How can a small helical protein grip a surface made mostly of loops, where oily side chains lie among acidic groups and exposed backbone? Covering the oily parts is generally favorable, but polar groups that lose their water need new partners. This is the problem posed by a G-D-S-L family lipolytic protein from Desulfovibrionaceae.

Target sequence: MGKITLAAFGDSLTEGYGLPAYSSFPAQLERKLLEEGYHIEIINFGISGDTSADGLIRLVDVIESKPDAVYVEFGANDCFQLMDPEQIKINITSMVESFQEAGIPVILLGFKPMNFTPQSYASAFNAIFQTVSKECSIPFYPNITDGTGENPEYYQPDGVHPNTEGVAIMVDKILPAMKNFLDNI

Starting 93-residue minibinder: MSFEEAKKLARKQFKELASLLRKFNDEEAKKALSILEEAIKIAEEENSKSAYELMIRLVIMQLYILERAYKDNPEKLKETQELLKKVIEEFES

Here is the predicted structure of the unmutated complex.
């Protein structure tokens, strides 16, 4: 049975800022999938602070690593910099299309900012991931931080980065969607 | 944290970071200041605990962005890291 390599392509939520490497989202996801009987390795391509524009610049490194599949996880830093949602959508679409052109299946992991204002920006931002999923015909998961809420128990002292327990919640929530994606690549 | 505590802390941290950014006055600082000025305006208009807590998190996020931007500028990096540590400690407590 061949091992599947999944590239984890994203920002600090992928890299695991402030955490031991084994506690990062990709590391915890890998262990859960191994426990579920998958023959998988997840390669962490997260860089803390990256926007969708930063991802575009370095996506070639991920393609050249020749993974069997990729997840794409950007948008949080774009949102915190109030970047134009249309430009974010263009950037993410370009990344997804580049992976598809290389023959690499993609799942898109979205980000939903809690209590963000103004509401028009939040609505436009939140629509990006579903729109890209539909236009590119790829699966998506709406919010990578689903399940953590604004609960301080799941965040580091900075209030912005999940702790080990917060990441465990995130993995538990996304696991069914990830399994479905991997089963169909 | 109460509504009044969140409001007071958000305003304090906005002023501290804005002051540092005006001192730095480079392109990165101007971008961050523009974002912060818009964000505090929105928080004041909404005038809710969650809006002020989001403002606090935004201050922290701008400091992380600046830390990355100033990795090759020891003076600005040091001041940025000092403020980042202070802001996190105030929010944590």
């Amino acid at each position: 049975m061949g091992k599947i390599t999944l590239a984890a392509f994203g920002d600090s939520l992928t890299e695991g800022y402030g955490l031991p490497a084994y506690s990062s989202f990709p590391a915890q996801l890998e262990r859960k999938l191994l426990e579920e009987g998958y023959h998988i390795e997840i390669i962490n391509f997260g860089i803390s602070g990256d926007t969708s524009a930063d991802g575009l610049i370095r996506l070639v490194d991920v393609i050249e690593s020749k993974p069997d599949a990729v997840y794409v996880e950007f948008g949080a830093n774009d949102c915190f910099q109030l970047m134009d949602p249309e430009q974010i959508k263009i950037n993410i679409t370009s990344m997804v299309e580049s992976f598809q052109e290389a023959g690499i299946p993609v799942i898109l992991l979205g980000f939903k900012p809690m209590n963000f204002t103004p509401q028009s920006y939040a609505s436009a931002f939140n629509a990006i991931f579903q729109t890209v999923s539909k236009e590119c015909s790829i699966p998506f998961y709406p919010n990578i931080t689903d399940g953590t809420g604004e609960n301080p128990e799941y965040y580091q002292p900075d209030g912005v980065h999940p702790n080990t327990e917060g990441v465990a919640i995130m993995v538990d929530k996304i696991l069914p969607a990830m399994k479905n994606f991997l089963d169909n690549i | 944290m109460s509504f009044e505590e969140a409001k007071k802390l958000a305003r304090k941290q906005f002023k501290e970071l804005a002051s540092l950014l005006r001192k730095f006055n480079d392109e990165e600082a101007k971008k961050a200041l523009s974002i912060l000025e818009e964000a505090i305006k929105i928080a004041e208009e909404e005038n809710s605990k969650s809006a002020y807590e989001l403002m606090i998190r935004l201050v922290i996020m701008q400091l992380y962005i600046l830390e990355r931007a100033y990795k090759d500028n020891p003076e600005k990096l040091k001041e940025t890291q000092e403020l980042l540590k202070k802001v996190i400690e105030e929010f944590e407590s």

Every structure and verdict here comes from computation, not from measurement. Each design changes the binder and is compared with the reference, the best design so far.

## Design 1: position 88

How does arginine in place of Ile88 look for binding?

Result: Poor; predicted binding deteriorates sharply. Ile88, on helix 4, rests against the target's Pro157 and Asp158, whereas arginine only grazes Asp158. A nearby opposite charge apparently cannot replace that close fit.

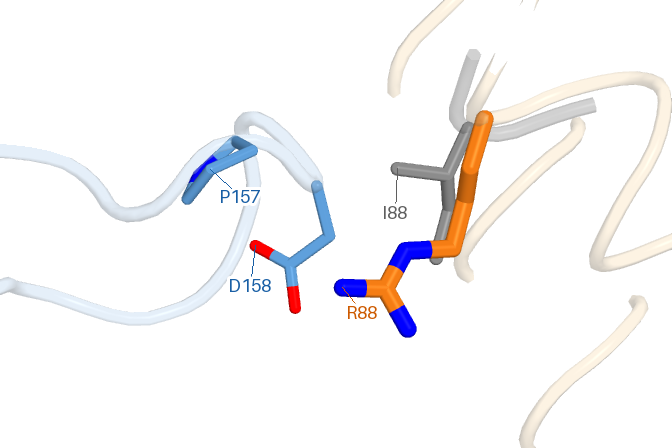
Arginine (orange) in place of Ile88 (gray), with target Pro157 and Asp158 (blue). Throughout, dashed lines are the polar contacts of just the one model drawn; a bond that most other predictions lack is treated as absent in the text.

## Design 2: positions 64 and 88

Do asparagine in place of Tyr64 and tryptophan in place of Ile88 help or harm binding?

Result: They harm predicted binding severely. Tyr64, on helix 3, touches target Tyr17 and His161 and hydrogen-bonds to Asp158, which the binder's Ile88 also meets. The new complex cannot be modelled reliably, and neither change can be blamed alone.

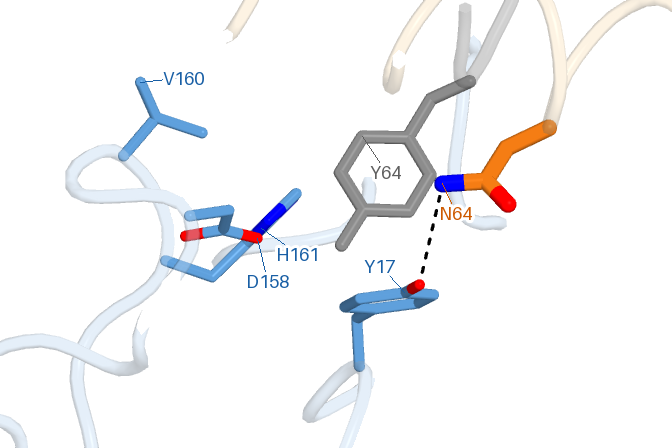
Asparagine in place of Tyr64, with target Tyr17, Asp158 and His161.

## Design 3: positions 64 and 88

Is the variant with phenylalanine in place of Tyr64 and histidine in place of Ile88 worse at binding than the reference?

Result: Yes, it is predicted to be far worse. Phenylalanine lacks tyrosine's hydroxyl for bonding to target Asp158, and histidine is more polar than isoleucine. Either could matter, but the binder's placement is too uncertain to tell.

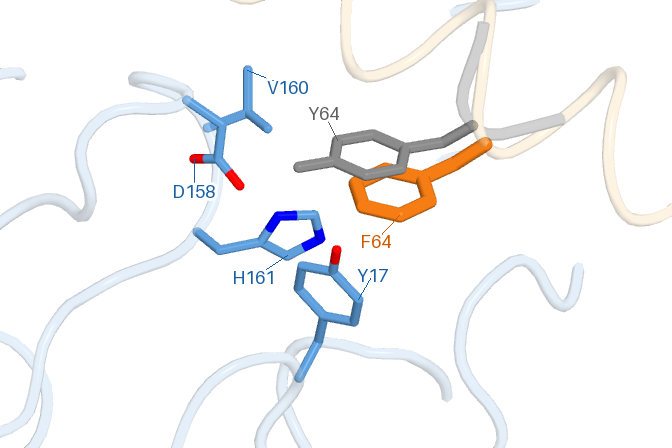
Phenylalanine in place of Tyr64, with target Tyr17, Asp158 and His161.

## Design 4: position 61

How does isoleucine in place of Met61 look?

Result: Promising: predicted binding improves, and this becomes the reference. On helix 3, isoleucine keeps methionine's contacts with target Phe80 and Val160 and adds Met114 and Phe116, although binder Arg57 loses touch with Val160. A compact, branched side chain seems to suit this hydrophobic patch.

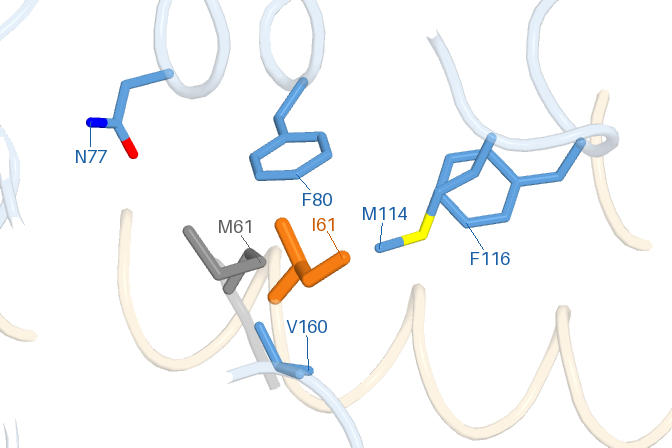
Isoleucine in place of Met61, with target Phe80, Met114, Phe116 and Val160.

## Design 5: position 61

Plainly, does tryptophan in place of Ile61 help or harm?

Result: It greatly harms modelled binding. Tryptophan retains target Phe80 and Val160 but trades Met114 and Phe116 for Ala76. Binder Leu58 and Ile60 also lose contacts, suggesting that the large ring disturbs the surrounding fit.

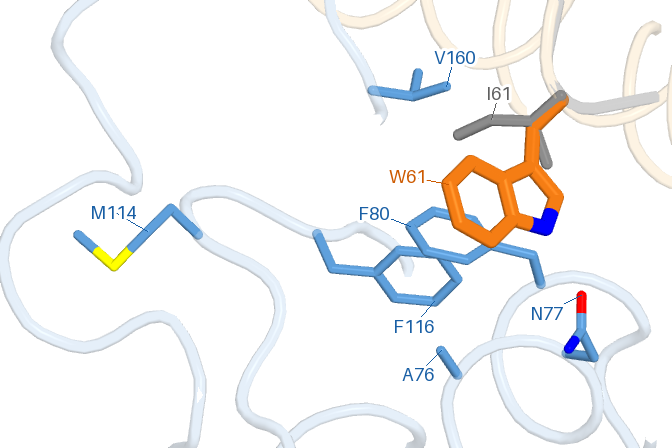
Tryptophan in place of Ile61, with target Ala76, Phe80, Met114, Phe116 and Val160.

## Design 6: position 54

Is binding worse with tyrosine in place of Leu54?

Result: Yes, the prediction is worse. Both side chains meet target Asn115 and Phe116 from helix 3, but binder Ile61 loses its contact with Phe116. The extra bulk may shift how this loop sits against the binder.

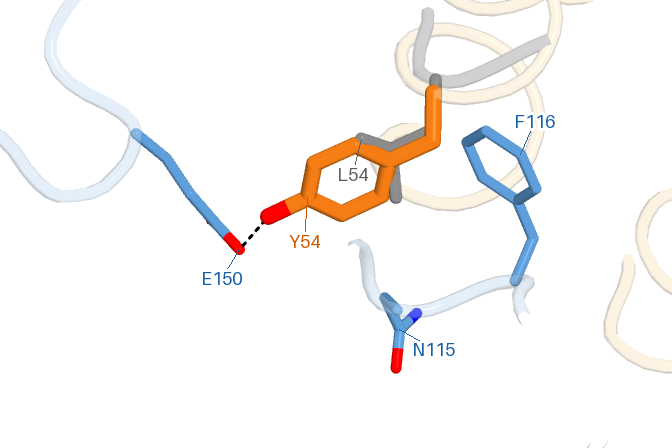
Tyrosine in place of Leu54, with target Asn115 and Phe116.

## Design 7: position 57

What is the outlook for tyrosine in place of Arg57?

Result: Poor; computed binding falls steeply. Arg57, on helix 3, hydrogen-bonds to the backbone of target Gly159. Tyrosine still lies against that glycine but makes no such bond, which probably contributes to the drop.

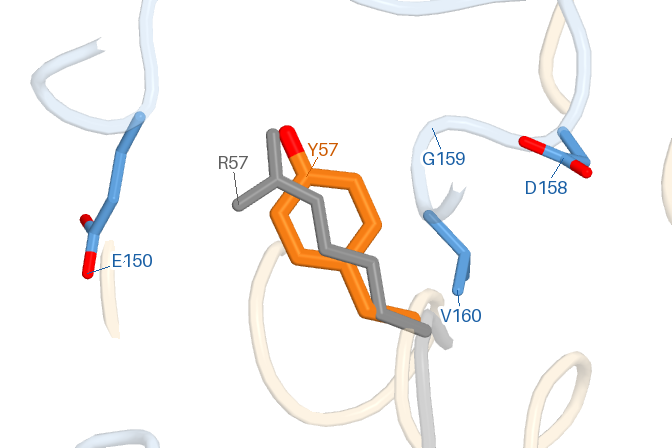
Tyrosine in place of Arg57, with target Asp158, Gly159 and Val160.

## Design 8: position 68

Does lysine in place of Arg68 help or harm?

Result: Neither, really; predicted binding is similar, and the reference keeps arginine. On helix 3, Arg68 forms salt bridges with target Asp50 and Asp54 and hydrogen bonds with the backbone of Ser48 and Gly49. Lysine keeps only the Asp50 bridge and contact with Gly49, which appears to be enough.

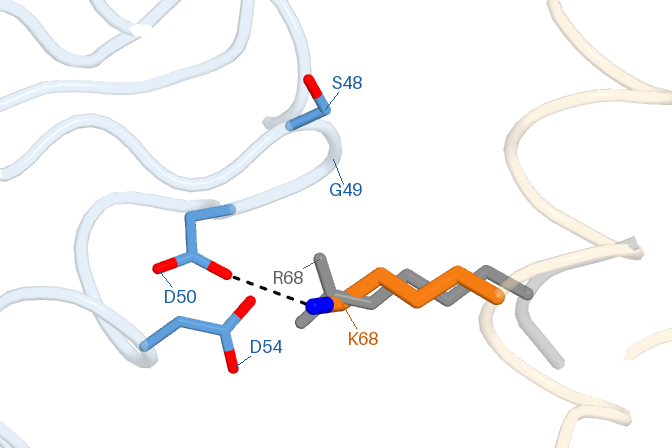
Lysine in place of Arg68, with target Ser48, Gly49, Asp50 and Asp54.

## Design 9: position 68

Is the design with methionine in place of Arg68 worse than the reference?

Result: Yes, its expected binding is much worse. Methionine merely brushes target Ser48 and Gly49, without the salt bridges or hydrogen bonds. Since lysine is tolerated, positive charge is probably what this acidic patch needs.

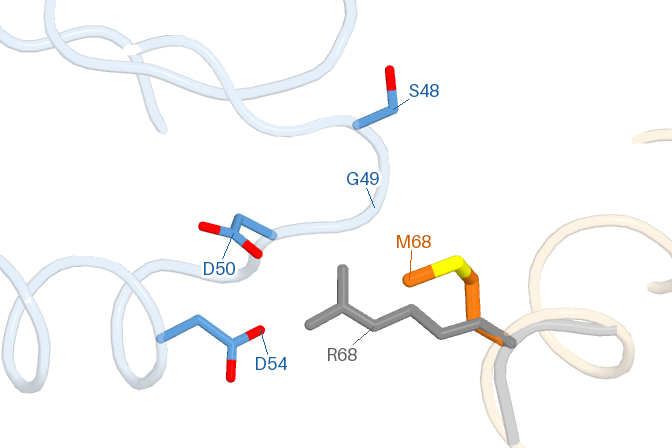
Methionine in place of Arg68, with target Ser48, Gly49, Asp50 and Asp54.

## Design 10: position 62

How does leucine in place of Gln62 look for binding?

Result: Poor, with a large predicted decline. Gln62, on helix 3, hydrogen-bonds to the backbone of target Phe80. Leucine finds no lasting contact, and binder Ile65 also loses Phe80. The amide may help hold this stretch of helix in place.

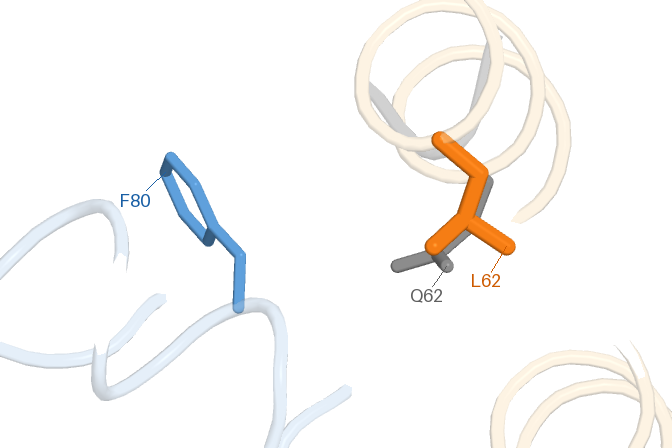
Leucine in place of Gln62, with target Phe80.

## Design 11: positions 60 and 61

Do alanine in place of Ile60 and methionine in place of Ile61 help or harm?

Result: They harm computed binding badly. Alanine scarcely reaches target Asp158 and Val160, which Ile60 covers, and methionine gives up target Phe116. Methionine has already ranked below isoleucine here, so alanine's share of the loss is unknown.

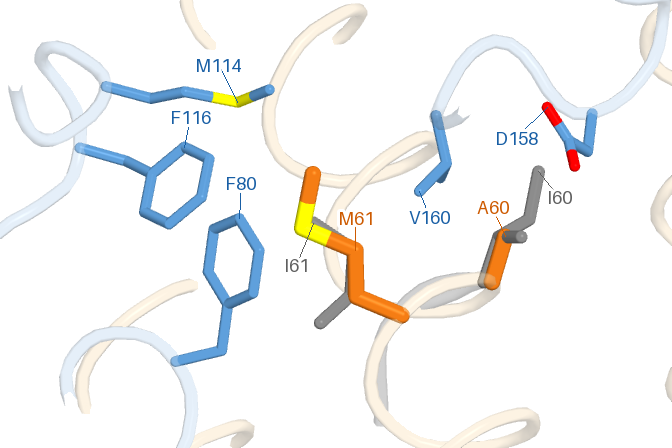
Alanine in place of Ile60 and methionine in place of Ile61, with target Phe80, Phe116, Asp158 and Val160.

## Design 12: position 91

Is binding worse with tryptophan in place of Phe91?

Result: Yes, worse as modelled. Both rings lie against target Asp158 from helix 4, so the contacts do not explain the difference.

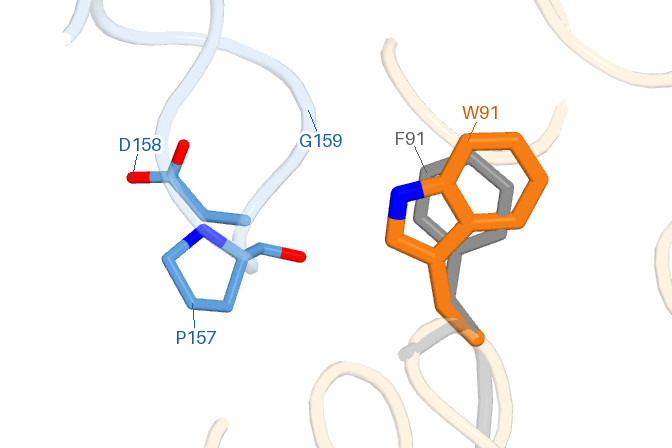
Tryptophan in place of Phe91, with target Pro157, Asp158 and Gly159.

## Design 13: position 92

How does serine in place of Glu92 look?

Result: Promising: computed binding improves, and serine joins the reference. This helix 4 position still touches target Pro157, while binder Leu54 gains contact with target Met114. Removing a negative charge near an acidic surface may help, though the contacts do not establish that.

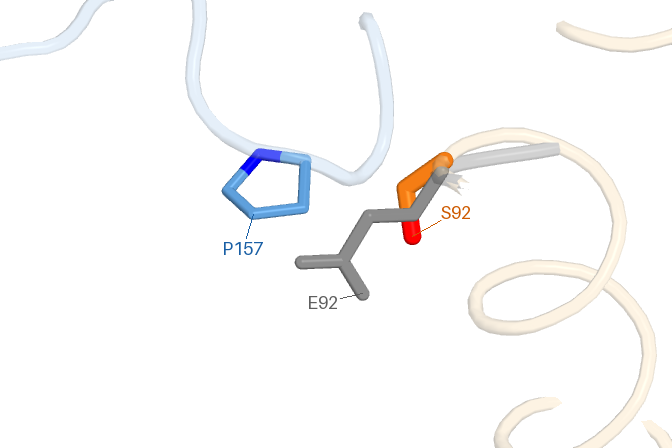
Serine in place of Glu92, with target Pro157.

## Design 14: position 88

Does methionine in place of Ile88 help or harm?

Result: It harms predicted binding greatly. Methionine loses target Pro157 and only skims Asp158, and binder Ser92 also parts from Pro157. With arginine faring poorly too, isoleucine's shape seems to matter beyond its hydrophobicity.

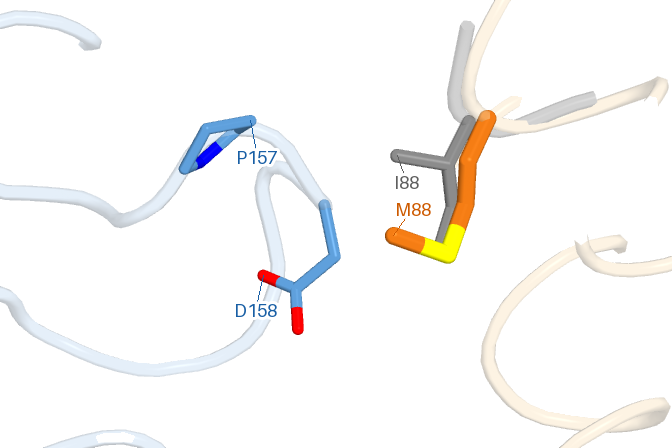
Methionine in place of Ile88, with target Pro157 and Asp158.

## Design 15: positions 31 and 91

Is the variant with arginine in place of Lys31 and leucine in place of Phe91 worse than the reference?

Result: Yes, predicted binding is worse. On helix 2, arginine preserves the hydrogen bond to target Gln81. Leucine makes only glancing contact with target Pro157 and Asp158, and binder Leu54 loses target Met114. Losing the ring against Asp158 is a plausible cause, but neither change is tested alone.

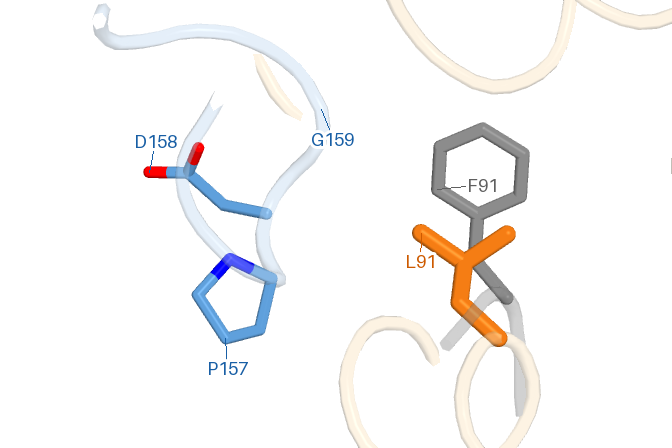
Leucine in place of Phe91, with target Pro157, Asp158 and Gly159.

## Design 16: positions 38 and 54

How do leucine in place of Glu38 and asparagine in place of Leu54 look?

Result: Promising: modelled binding improves, and both enter the reference. On helix 2, leucine settles against target Pro118, which glutamate hardly reaches. Asparagine keeps contact with target Met114 and hydrogen-bonds to the backbone of Asn115. Elsewhere, binder Ser50 gains a hydrogen bond to target Glu150, and binder Arg57 regains target Val160. Either change, or both, could be responsible.

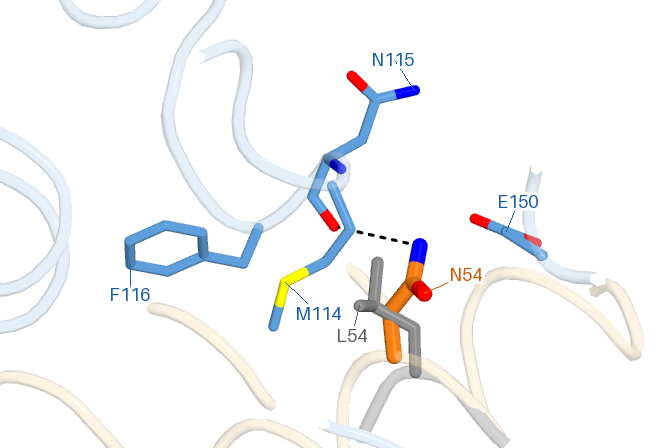
Asparagine in place of Leu54, with target Met114, Asn115 and Glu150.

## Design 17: position 42

Does threonine in place of Ile42 help or harm?

Result: Neither, really; predicted binding is comparable, so isoleucine stays. From helix 2, Ile42 touches target Thr117 and Pro118, while threonine meets Phe116 instead, perhaps an even exchange.

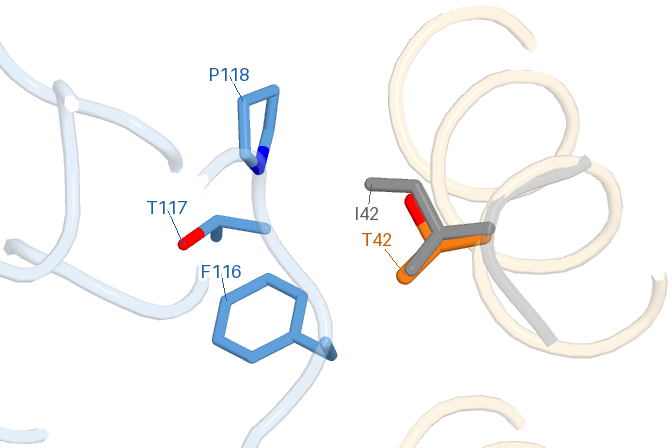
Threonine in place of Ile42, with target Phe116, Thr117 and Pro118.

## What does this target want?

Design 16 is the best overall, with far better predicted binding than the start and a confidently modelled interface. It carries Leu38, Asn54, Ile61 and Ser92.

Its sequence: MSFEEAKKLARKQFKELASLLRKFNDEEAKKALSILELAIKIAEEENSKSAYENMIRLVIIQLYILERAYKDNPEKLKETQELLKKVIEEFSS

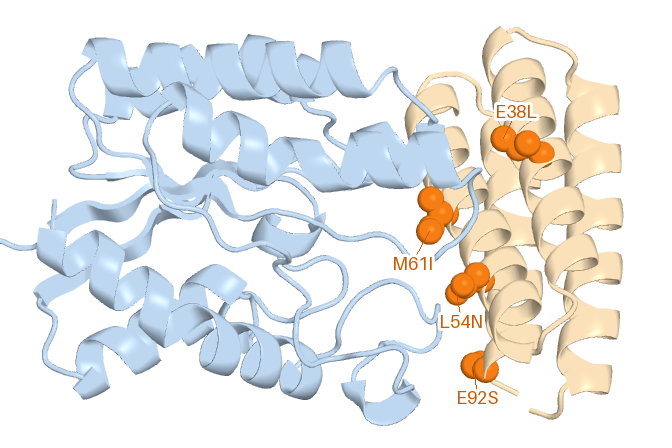
The final complex, with the target pale blue, the binder pale orange and side chains that differ from the start as orange spheres.

The predictions favor closely fitted hydrophobic side chains on the binder: Ile61 against the target's Phe80, Met114 and Val160, and Ile88 and Phe91 along its loop from Pro157 to Gly159. They also favor polar partners for the target's backbone, with binder Arg57 bonding to Gly159 and binder Gln62 to Phe80, and a positive charge at binder position 68 facing target Asp50.

On the binder, serine is preferred to glutamate at 92, Leu38 and Asn54 are favored as a pair, and position 42 tolerates threonine. Ile60 and Tyr64 look worth keeping, although neither is changed alone.

The predictions argue against larger aromatic side chains at 54, 61 and 91, against methionine at 61 or 88 and arginine at 88, and against giving up the charge at 68 or the hydrogen bonds that 57 and 62 make to the target's backbone.